An aspartate in a loop, with arginines and a hydrophobic patch nearby, marked the site where a nanobody was placed on uroporphyrin-III C-methyltransferase from Alphaproteobacteria. Every structure here was modelled, and every verdict on binding is a prediction drawn from those models, not a measurement.

Target: MHSPISIGRVYEPSSPDDGLRVLVDRLWPRGLSKNEAAVDLWPKDITPSSELRKLYHSGSMSWDDFYKAYQRELNAADDALQAFEQTVSGRCLRLLTAAKNLERNHAVVLREVLLRRARG

Starting nanobody: QVQLVESGGGLVQAGGSLRLSCVVSGSVSSLNVVGWYRQAPGKQRELVAAILTYDRLNYVDSVKGRFTISKDNAKKTVYLQMNSLKPEDTADYFCNLILDPTTLPYVWGQGTQVTVSS

Folding the sequences together gives this model.
Amino acid sequence: MHSPISIGRVYEPSSPDDGLRVLVDRLWPRGLSKNEAAVDLWPKDITPSSELRKLYHSGSMSWDDFYKAYQRELNAADDALQAFEQTVSGRCLRLLTAAKNLERNHAVVLREVLLRRARG
Amino acid sequence: QVQLVESGGGLVQAGGSLRLSCVVSGSVSSLNVVGWYRQAPGKQRELVAAILTYDRLNYVDSVKGRFTISKDNAKKTVYLQMNSLKPEDTADYFCNLILDPTTLPYVWGQGTQVTVSS
């Protein structure tokens, strides 16, 4: 059995059903107070590197290339991922991002990696 | 160094109550994200109850209405009040503290055993 992992925009109001609210952007969302965001964890070392983020947002990199590059960054960050997994073990997670496209963003990639690692 | 010591476990009959305590020692200024987990033999550790940022509460469905998590920042202590105990609640109970949301250091105690007899 897997603990649920959902994805949402950090600007949406929190819900009691969110579980642990995890900000997965490297930068704090503009115009949002800490109280409004209600972020429990901000694991910057498992977010995309600044270099990768800049390449993708500039339009220099396709979604497919970003997807693969971010997966490579996560594979190289095994210690950080293990620490995160132990911290959140047994909890429902809501991954939060300022990204507007909720179907093609780094939180989708992270969710897939976390679910794959939980299976074994 | 931060250490967590659980206490208050024991043997209790079904329908009874126990109060678990988790005392936090070391260089800790406040209790931010704290929780209780449990692990029965041969099973994975599971969340029981947590206090999240801004005192948001999180309980697993099987304990809602029976268990209450609380904290006392002055005493650096986290509590779990367990009422209407069932044999299914039998497990080792562990507290957990997250010291800093950005660095993700987690701290676990050694646990306290709760056994609920029918």

Numbering is sequential along each chain, with no antibody scheme. Initially, the binder's CDR2 met that aspartate, Asp40, through Thr53 and Arg56. CDR3 lay across the target's Leu41, Trp42, Pro43 and Phe84, while framework residues Tyr37 and Leu47 met its Arg91. Each variant was compared with the baseline, the best design up to then.

L52D replaced a CDR2 leucine that grazed the target's Gly19, Leu20, Asp40 and Arg91. The variant ranked lower and could not be placed with confidence. A carboxylate so near Asp40 may have been repelled.

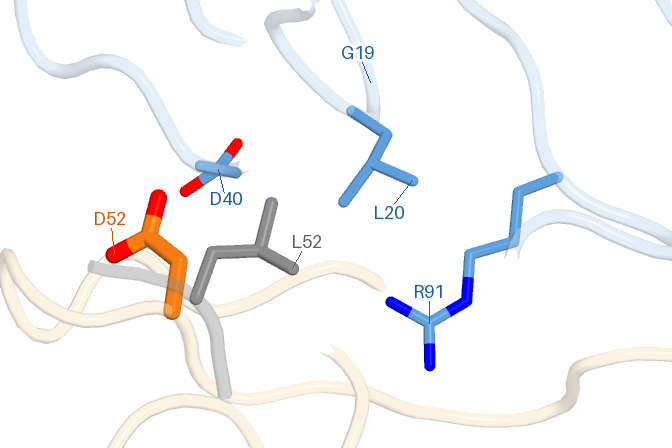
L52D laid onto the earlier pose near Gly19, Leu20, Asp40 and Arg91, with the old side chain gray, the new one orange and target residues blue. In every panel, a dashed line is a polar contact in that particular model; the text follows the consensus of the predictions, so the two can differ.

P101R changed a CDR3 proline that rested on the target's Leu41 and shared a backbone hydrogen bond with Trp42. Predicted affinity increased, making this the baseline. The arginine found no lasting partner, but the pose shifted: binder Leu52 settled on Leu20, Tyr54 bonded to the Glu36 backbone, and Tyr37 left Arg91 for the Thr87 backbone. Removing proline's constraint may have let the nanobody reseat.

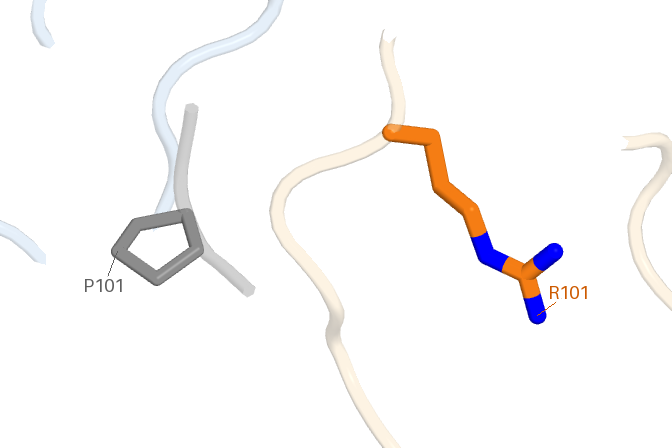
P101R, with the old binder laid onto the new pose and no target residue close enough to draw.

Y54R swapped a CDR2 tyrosine that lay against the target's Asn35, Glu36 and Ala38 and hydrogen-bonded to the backbone of the first two. It ranked higher and was carried forward. Arginine kept those contacts, and binder Thr53 gained a bond to the Val39 backbone. A positive charge plausibly suited this loop, given the acidic Glu36.

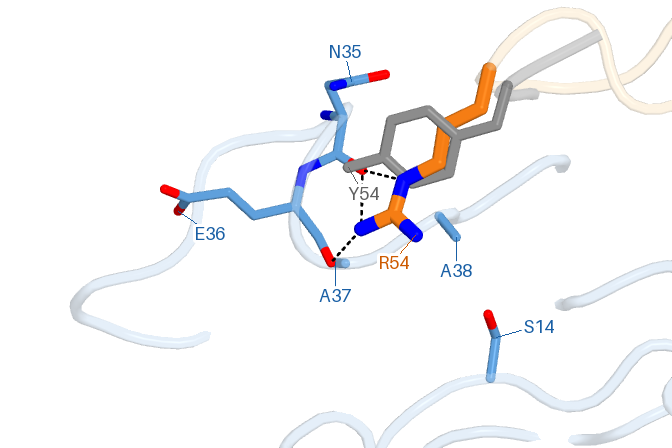
Y54R beside the target's Asn35, Glu36 and Ala38.

L52R returned to the binder leucine, now packed against the target's Leu20 and Asp40. Predicted affinity decreased sharply, and no reliable pose emerged. With both charges ranking lower, the position probably needed a nonpolar side chain of moderate size.

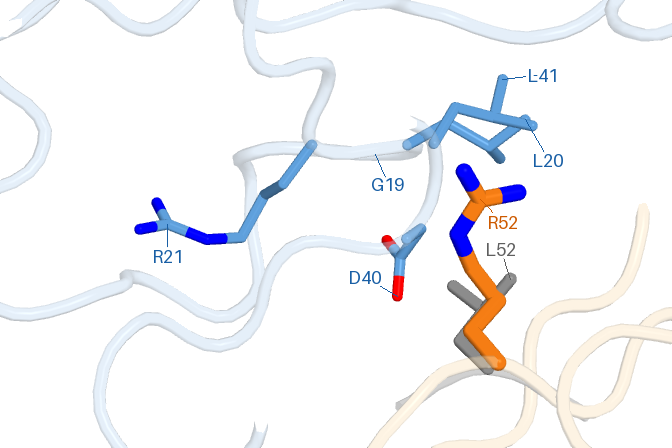
L52R laid onto the earlier pose near the target's Leu20, Arg21 and Asp40.

R101I replaced the CDR3 arginine, which only brushed the target's Ala83. The swap was predicted to be deleterious. Isoleucine reached Phe84, but binder Leu47 lost its backbone bond to Ser89, Thr53 its bond to Val39, and Asp100 its contact with Trp42. The new hydrophobic contact apparently did not repay those losses.

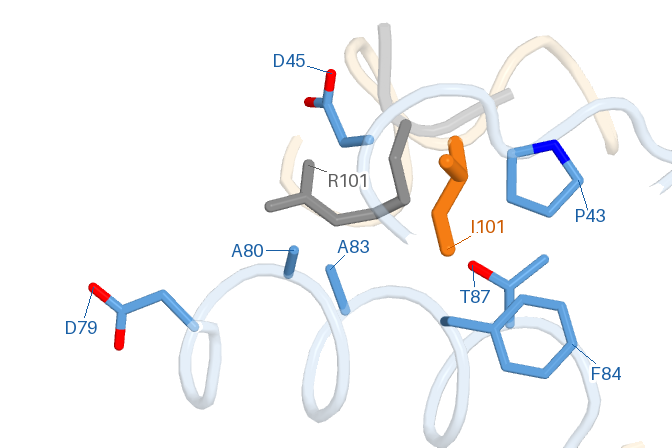
R101I near the target's Pro43, Ala83 and Phe84.

R101W put an aromatic ring in place of the same arginine, with its faint touch on Ala83. This variant ranked far lower. In a shifted pose, tryptophan packed against the target's Trp28, Lys34, Val39 and Trp42 and bonded to the Trp42 backbone. The binder's bonds to Ser89 and Val39 again disappeared, as did one from Tyr59 to Arg91. Both hydrophobic swaps seemed to gain local packing at the expense of the wider interface.

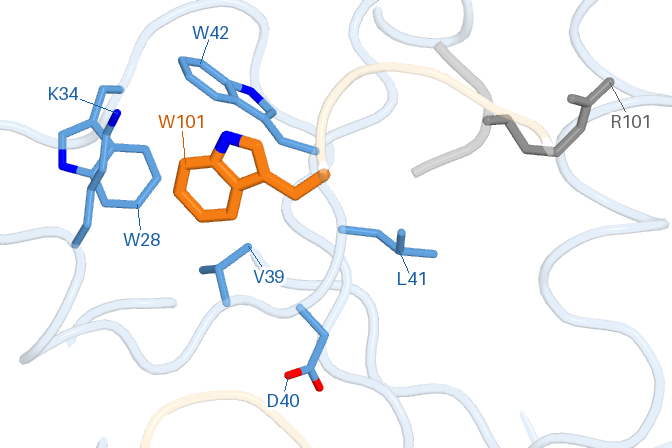
R101W near the target's Trp28, Lys34, Val39 and Trp42, with the old binder laid onto the new pose.

R56M removed a CDR2 arginine that formed a salt bridge with the target's Asp40 and bonded to the Ala38 backbone, while sitting close to the like charge of Arg21. Predicted affinity decreased steeply, leaving no trustworthy pose. Methionine has reach but no charge, so the salt bridge and hydrogen bond probably outweighed any repulsion from Arg21.

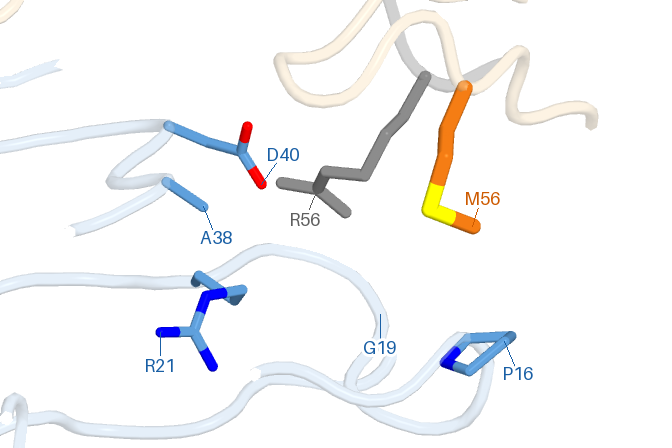
R56M near the target's Arg21, Ala38 and Asp40.

T102K altered a CDR3 threonine resting on the target's Asp45. The predicted effect was neutral, and threonine stayed. Lysine lay against Lys44 and formed no salt bridge with Asp45, so its charge seemed to go unused.

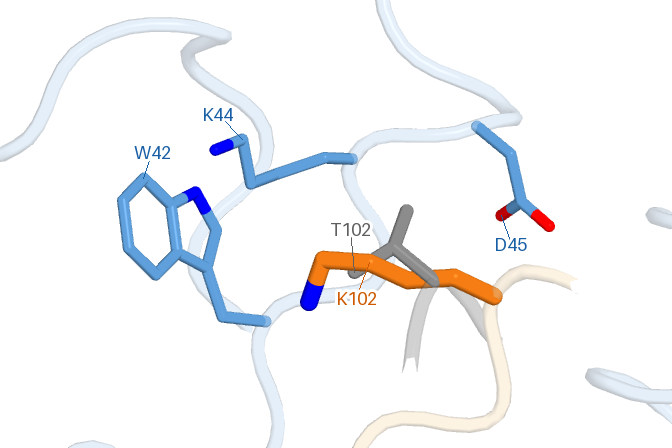
T102K beside the target's Trp42, Lys44 and Asp45.

V33L+T102V+P105E combined three swaps. In the binder, Val33 of CDR1 skimmed the target's Asp40, Thr102 rested on Asp45, and Pro105 had no consistent partner. The variant ranked far higher and became the baseline. Leu33 packed on Asp40 and Val102 on Trp42 and Lys44, while Glu105 made no regular contact. The pose shifted, returning binder Tyr37 to Arg91 and pressing Thr53 against Asp40, while bonds to Thr87 and Ser89 were lost. A closer fit around Asp40 may have helped, but no single swap could be credited.

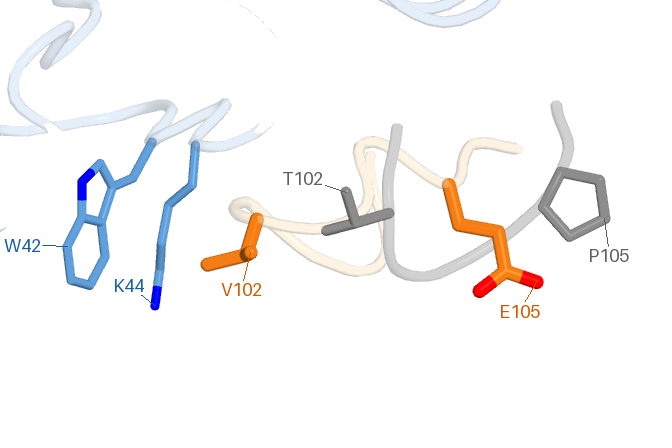
T102V and P105E, with the target's Trp42 and Lys44 drawn and the old binder laid onto the new pose.

A50V enlarged a CDR2 alanine at the fringe of the target's Arg91. Predicted affinity decreased. Valine came no closer to a real contact, while binder Tyr37 and Leu47 stopped packing on Arg91 and Ile98 came off Thr87. The extra bulk may have displaced its neighbours.

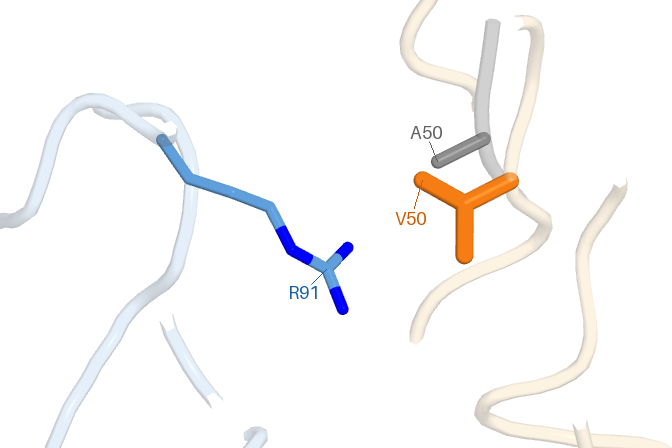
A50V near the target's Arg91.

V34I added a methyl group to a CDR1 residue with no persistent target contact. The ranking was essentially unchanged, so valine remained. Isoleucine also stayed clear of the target, and binder Tyr106 lost its packing on Gln86 without evident cost.

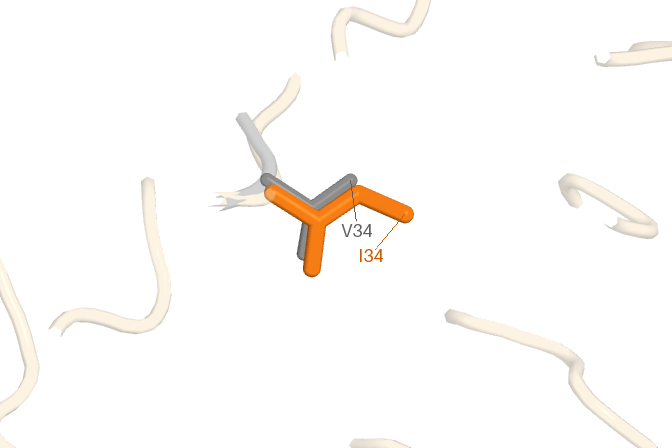
V34I, with no target residue close enough to draw.

A50L again replaced the binder alanine that skirted the target's Arg91. It was predicted to be strongly deleterious. Leucine only grazed Leu20. Binder Asn58 and Tyr59 gained bonds to Arg91, but Tyr37 lost hold of it and Arg56 stopped packing on Ala38. The penalty grew from valine to leucine, suggesting little spare room.

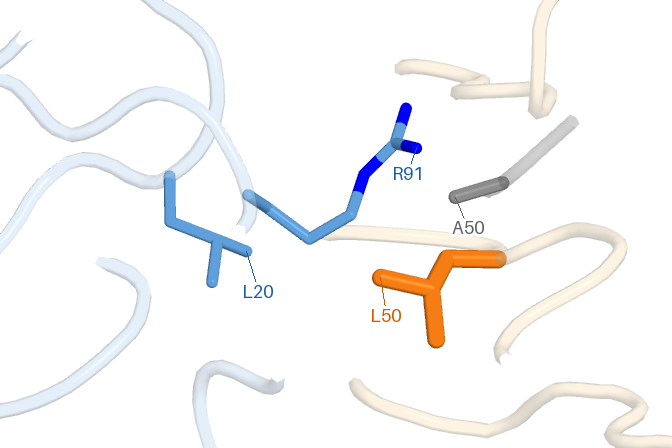
A50L near the target's Leu20 and Arg91.

V102T restored the original threonine where the binder's valine touched the target's Trp42 and Lys44. Predicted affinity held steady, and valine was kept. Threonine still packed on Trp42. Valine therefore seemed unnecessary for the triple swap's gain, which pointed to V33L, P105E or both.

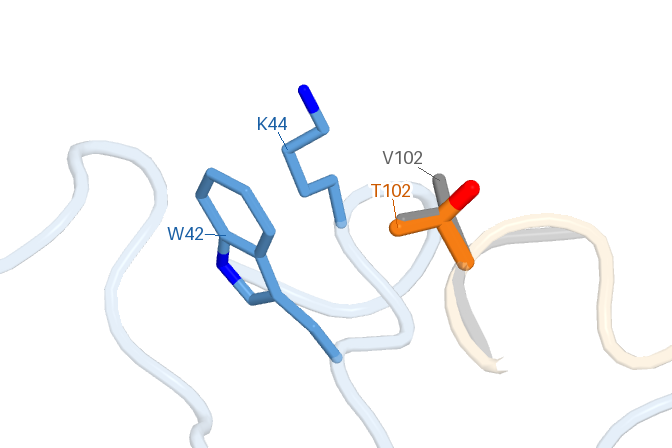
V102T beside the target's Trp42 and Lys44.

T53S trimmed a CDR2 threonine that packed on the target's Asp40 and hydrogen-bonded to it through both backbone and side chain. The swap was predicted to be neutral and was not adopted. Serine preserved all these interactions, so the methyl group appeared dispensable.

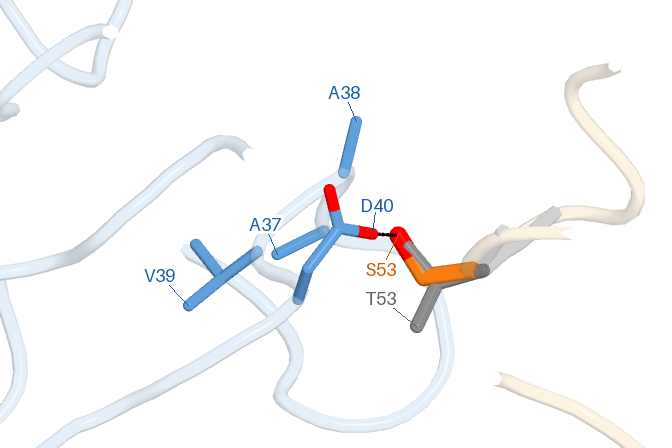
T53S beside the target's Ala38, Val39 and Asp40.

Y106N shortened a CDR3 tyrosine that bonded to the target's Gln86 and lay against Gln86 and Thr87. The variant ranked higher and took over as the baseline. Asparagine merely brushed Thr87. Binder Asn58 gained a bond to Arg91, but Tyr37, Ile98 and Leu104 each lost some packing. The contacts did not clearly explain the gain.

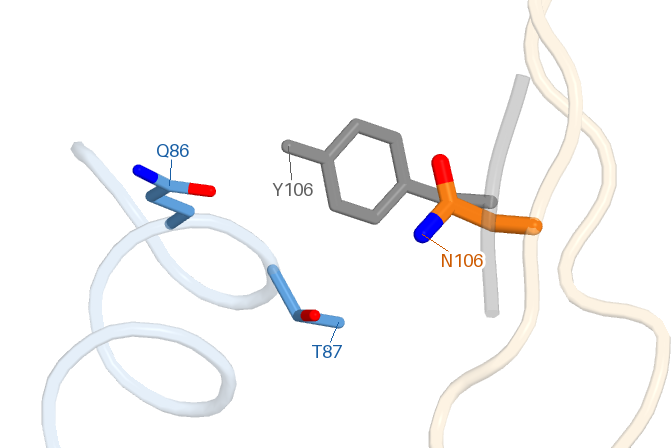
Y106N near the target's Gln86 and Thr87.

T53S was repeated on this baseline, where the binder's threonine held Asp40 as before. It again ranked about level, and threonine stayed. Serine kept the Asp40 contacts and added a bond to the Val39 backbone, consistent with either small hydroxyl side chain being enough.

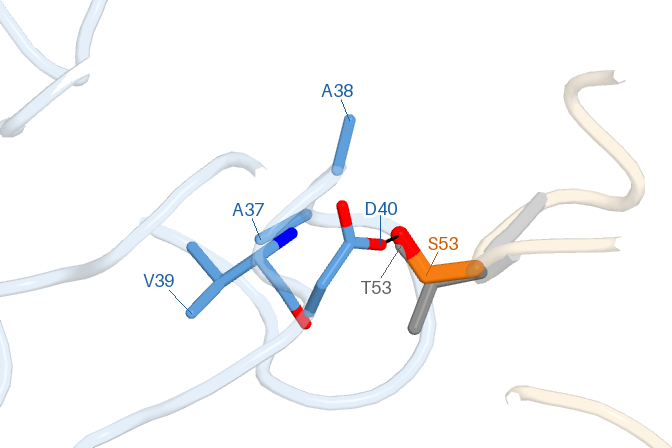
T53S on the updated baseline, beside the target's Val39 and Asp40.

L33R+A50I+R56N changed three binder residues: Leu33 packed on the target's Asp40, Ala50 bordered Arg91, and Arg56 lay against Arg21 and Ala38 while forming the salt bridge with Asp40. Predicted affinity decreased greatly. Arg33 only skimmed Asp40 and Leu41, neither Ile50 nor Asn56 kept a stable contact, and binder Tyr37 lost its bond to Arg91. Losing the salt bridge and enlarging position 50 both echoed earlier setbacks, though their shares could not be separated.

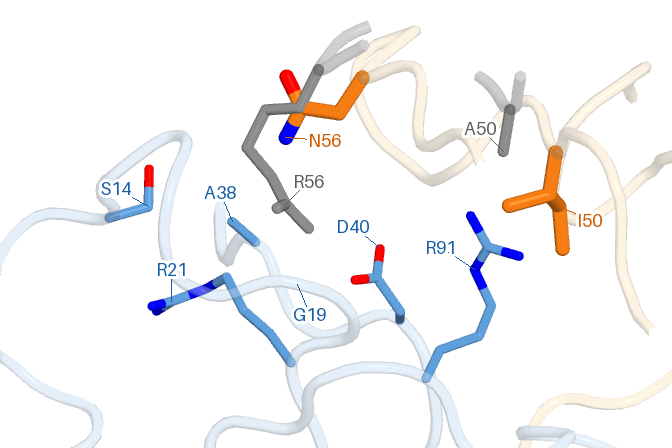
R56N and A50I near the target's Arg21, Ala38, Asp40 and Arg91.

The best design overall carried V33L+Y54R+P101R+T102V+P105E+Y106N. It ranked far higher than the start, with a confidently predicted interface. In this model, binder Arg101 packed on the target's Trp28 and Asp40 and bonded to the backbones of Val39 and Trp42.

Final nanobody: QVQLVESGGGLVQAGGSLRLSCVVSGSVSSLNLVGWYRQAPGKQRELVAAILTRDRLNYVDSVKGRFTISKDNAKKTVYLQMNSLKPEDTADYFCNLILDRVTLENVWGQGTQVTVSS

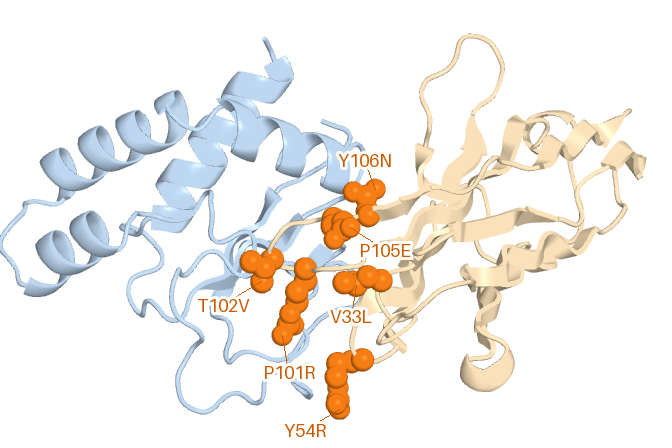
The whole final complex, with the target pale blue, the binder pale orange and side chains that differ from the start as orange spheres.

The predictions favored a binder built around the target's Asp40, with Arg56 supplying the salt bridge, threonine or serine at 53 supplying hydrogen bonds, and leucines at 33 and 52 packing against it. Arginine was preferred at binder position 54, beside Glu36, and at 101. In the best model, binder Tyr37, Leu47 and Asn58 held the target's Arg91, while the nonpolar Ile98 and Leu104 covered Leu41 and, through Leu104, Phe84; these residues were never swapped. Binder positions 34 and 102 tolerated the changes tried, and asparagine outranked tyrosine at 106. The predictions argued against a charge at 52, losing the arginine at 56, enlarging Ala50, and placing a large hydrophobic side chain at 101, even one that added contacts.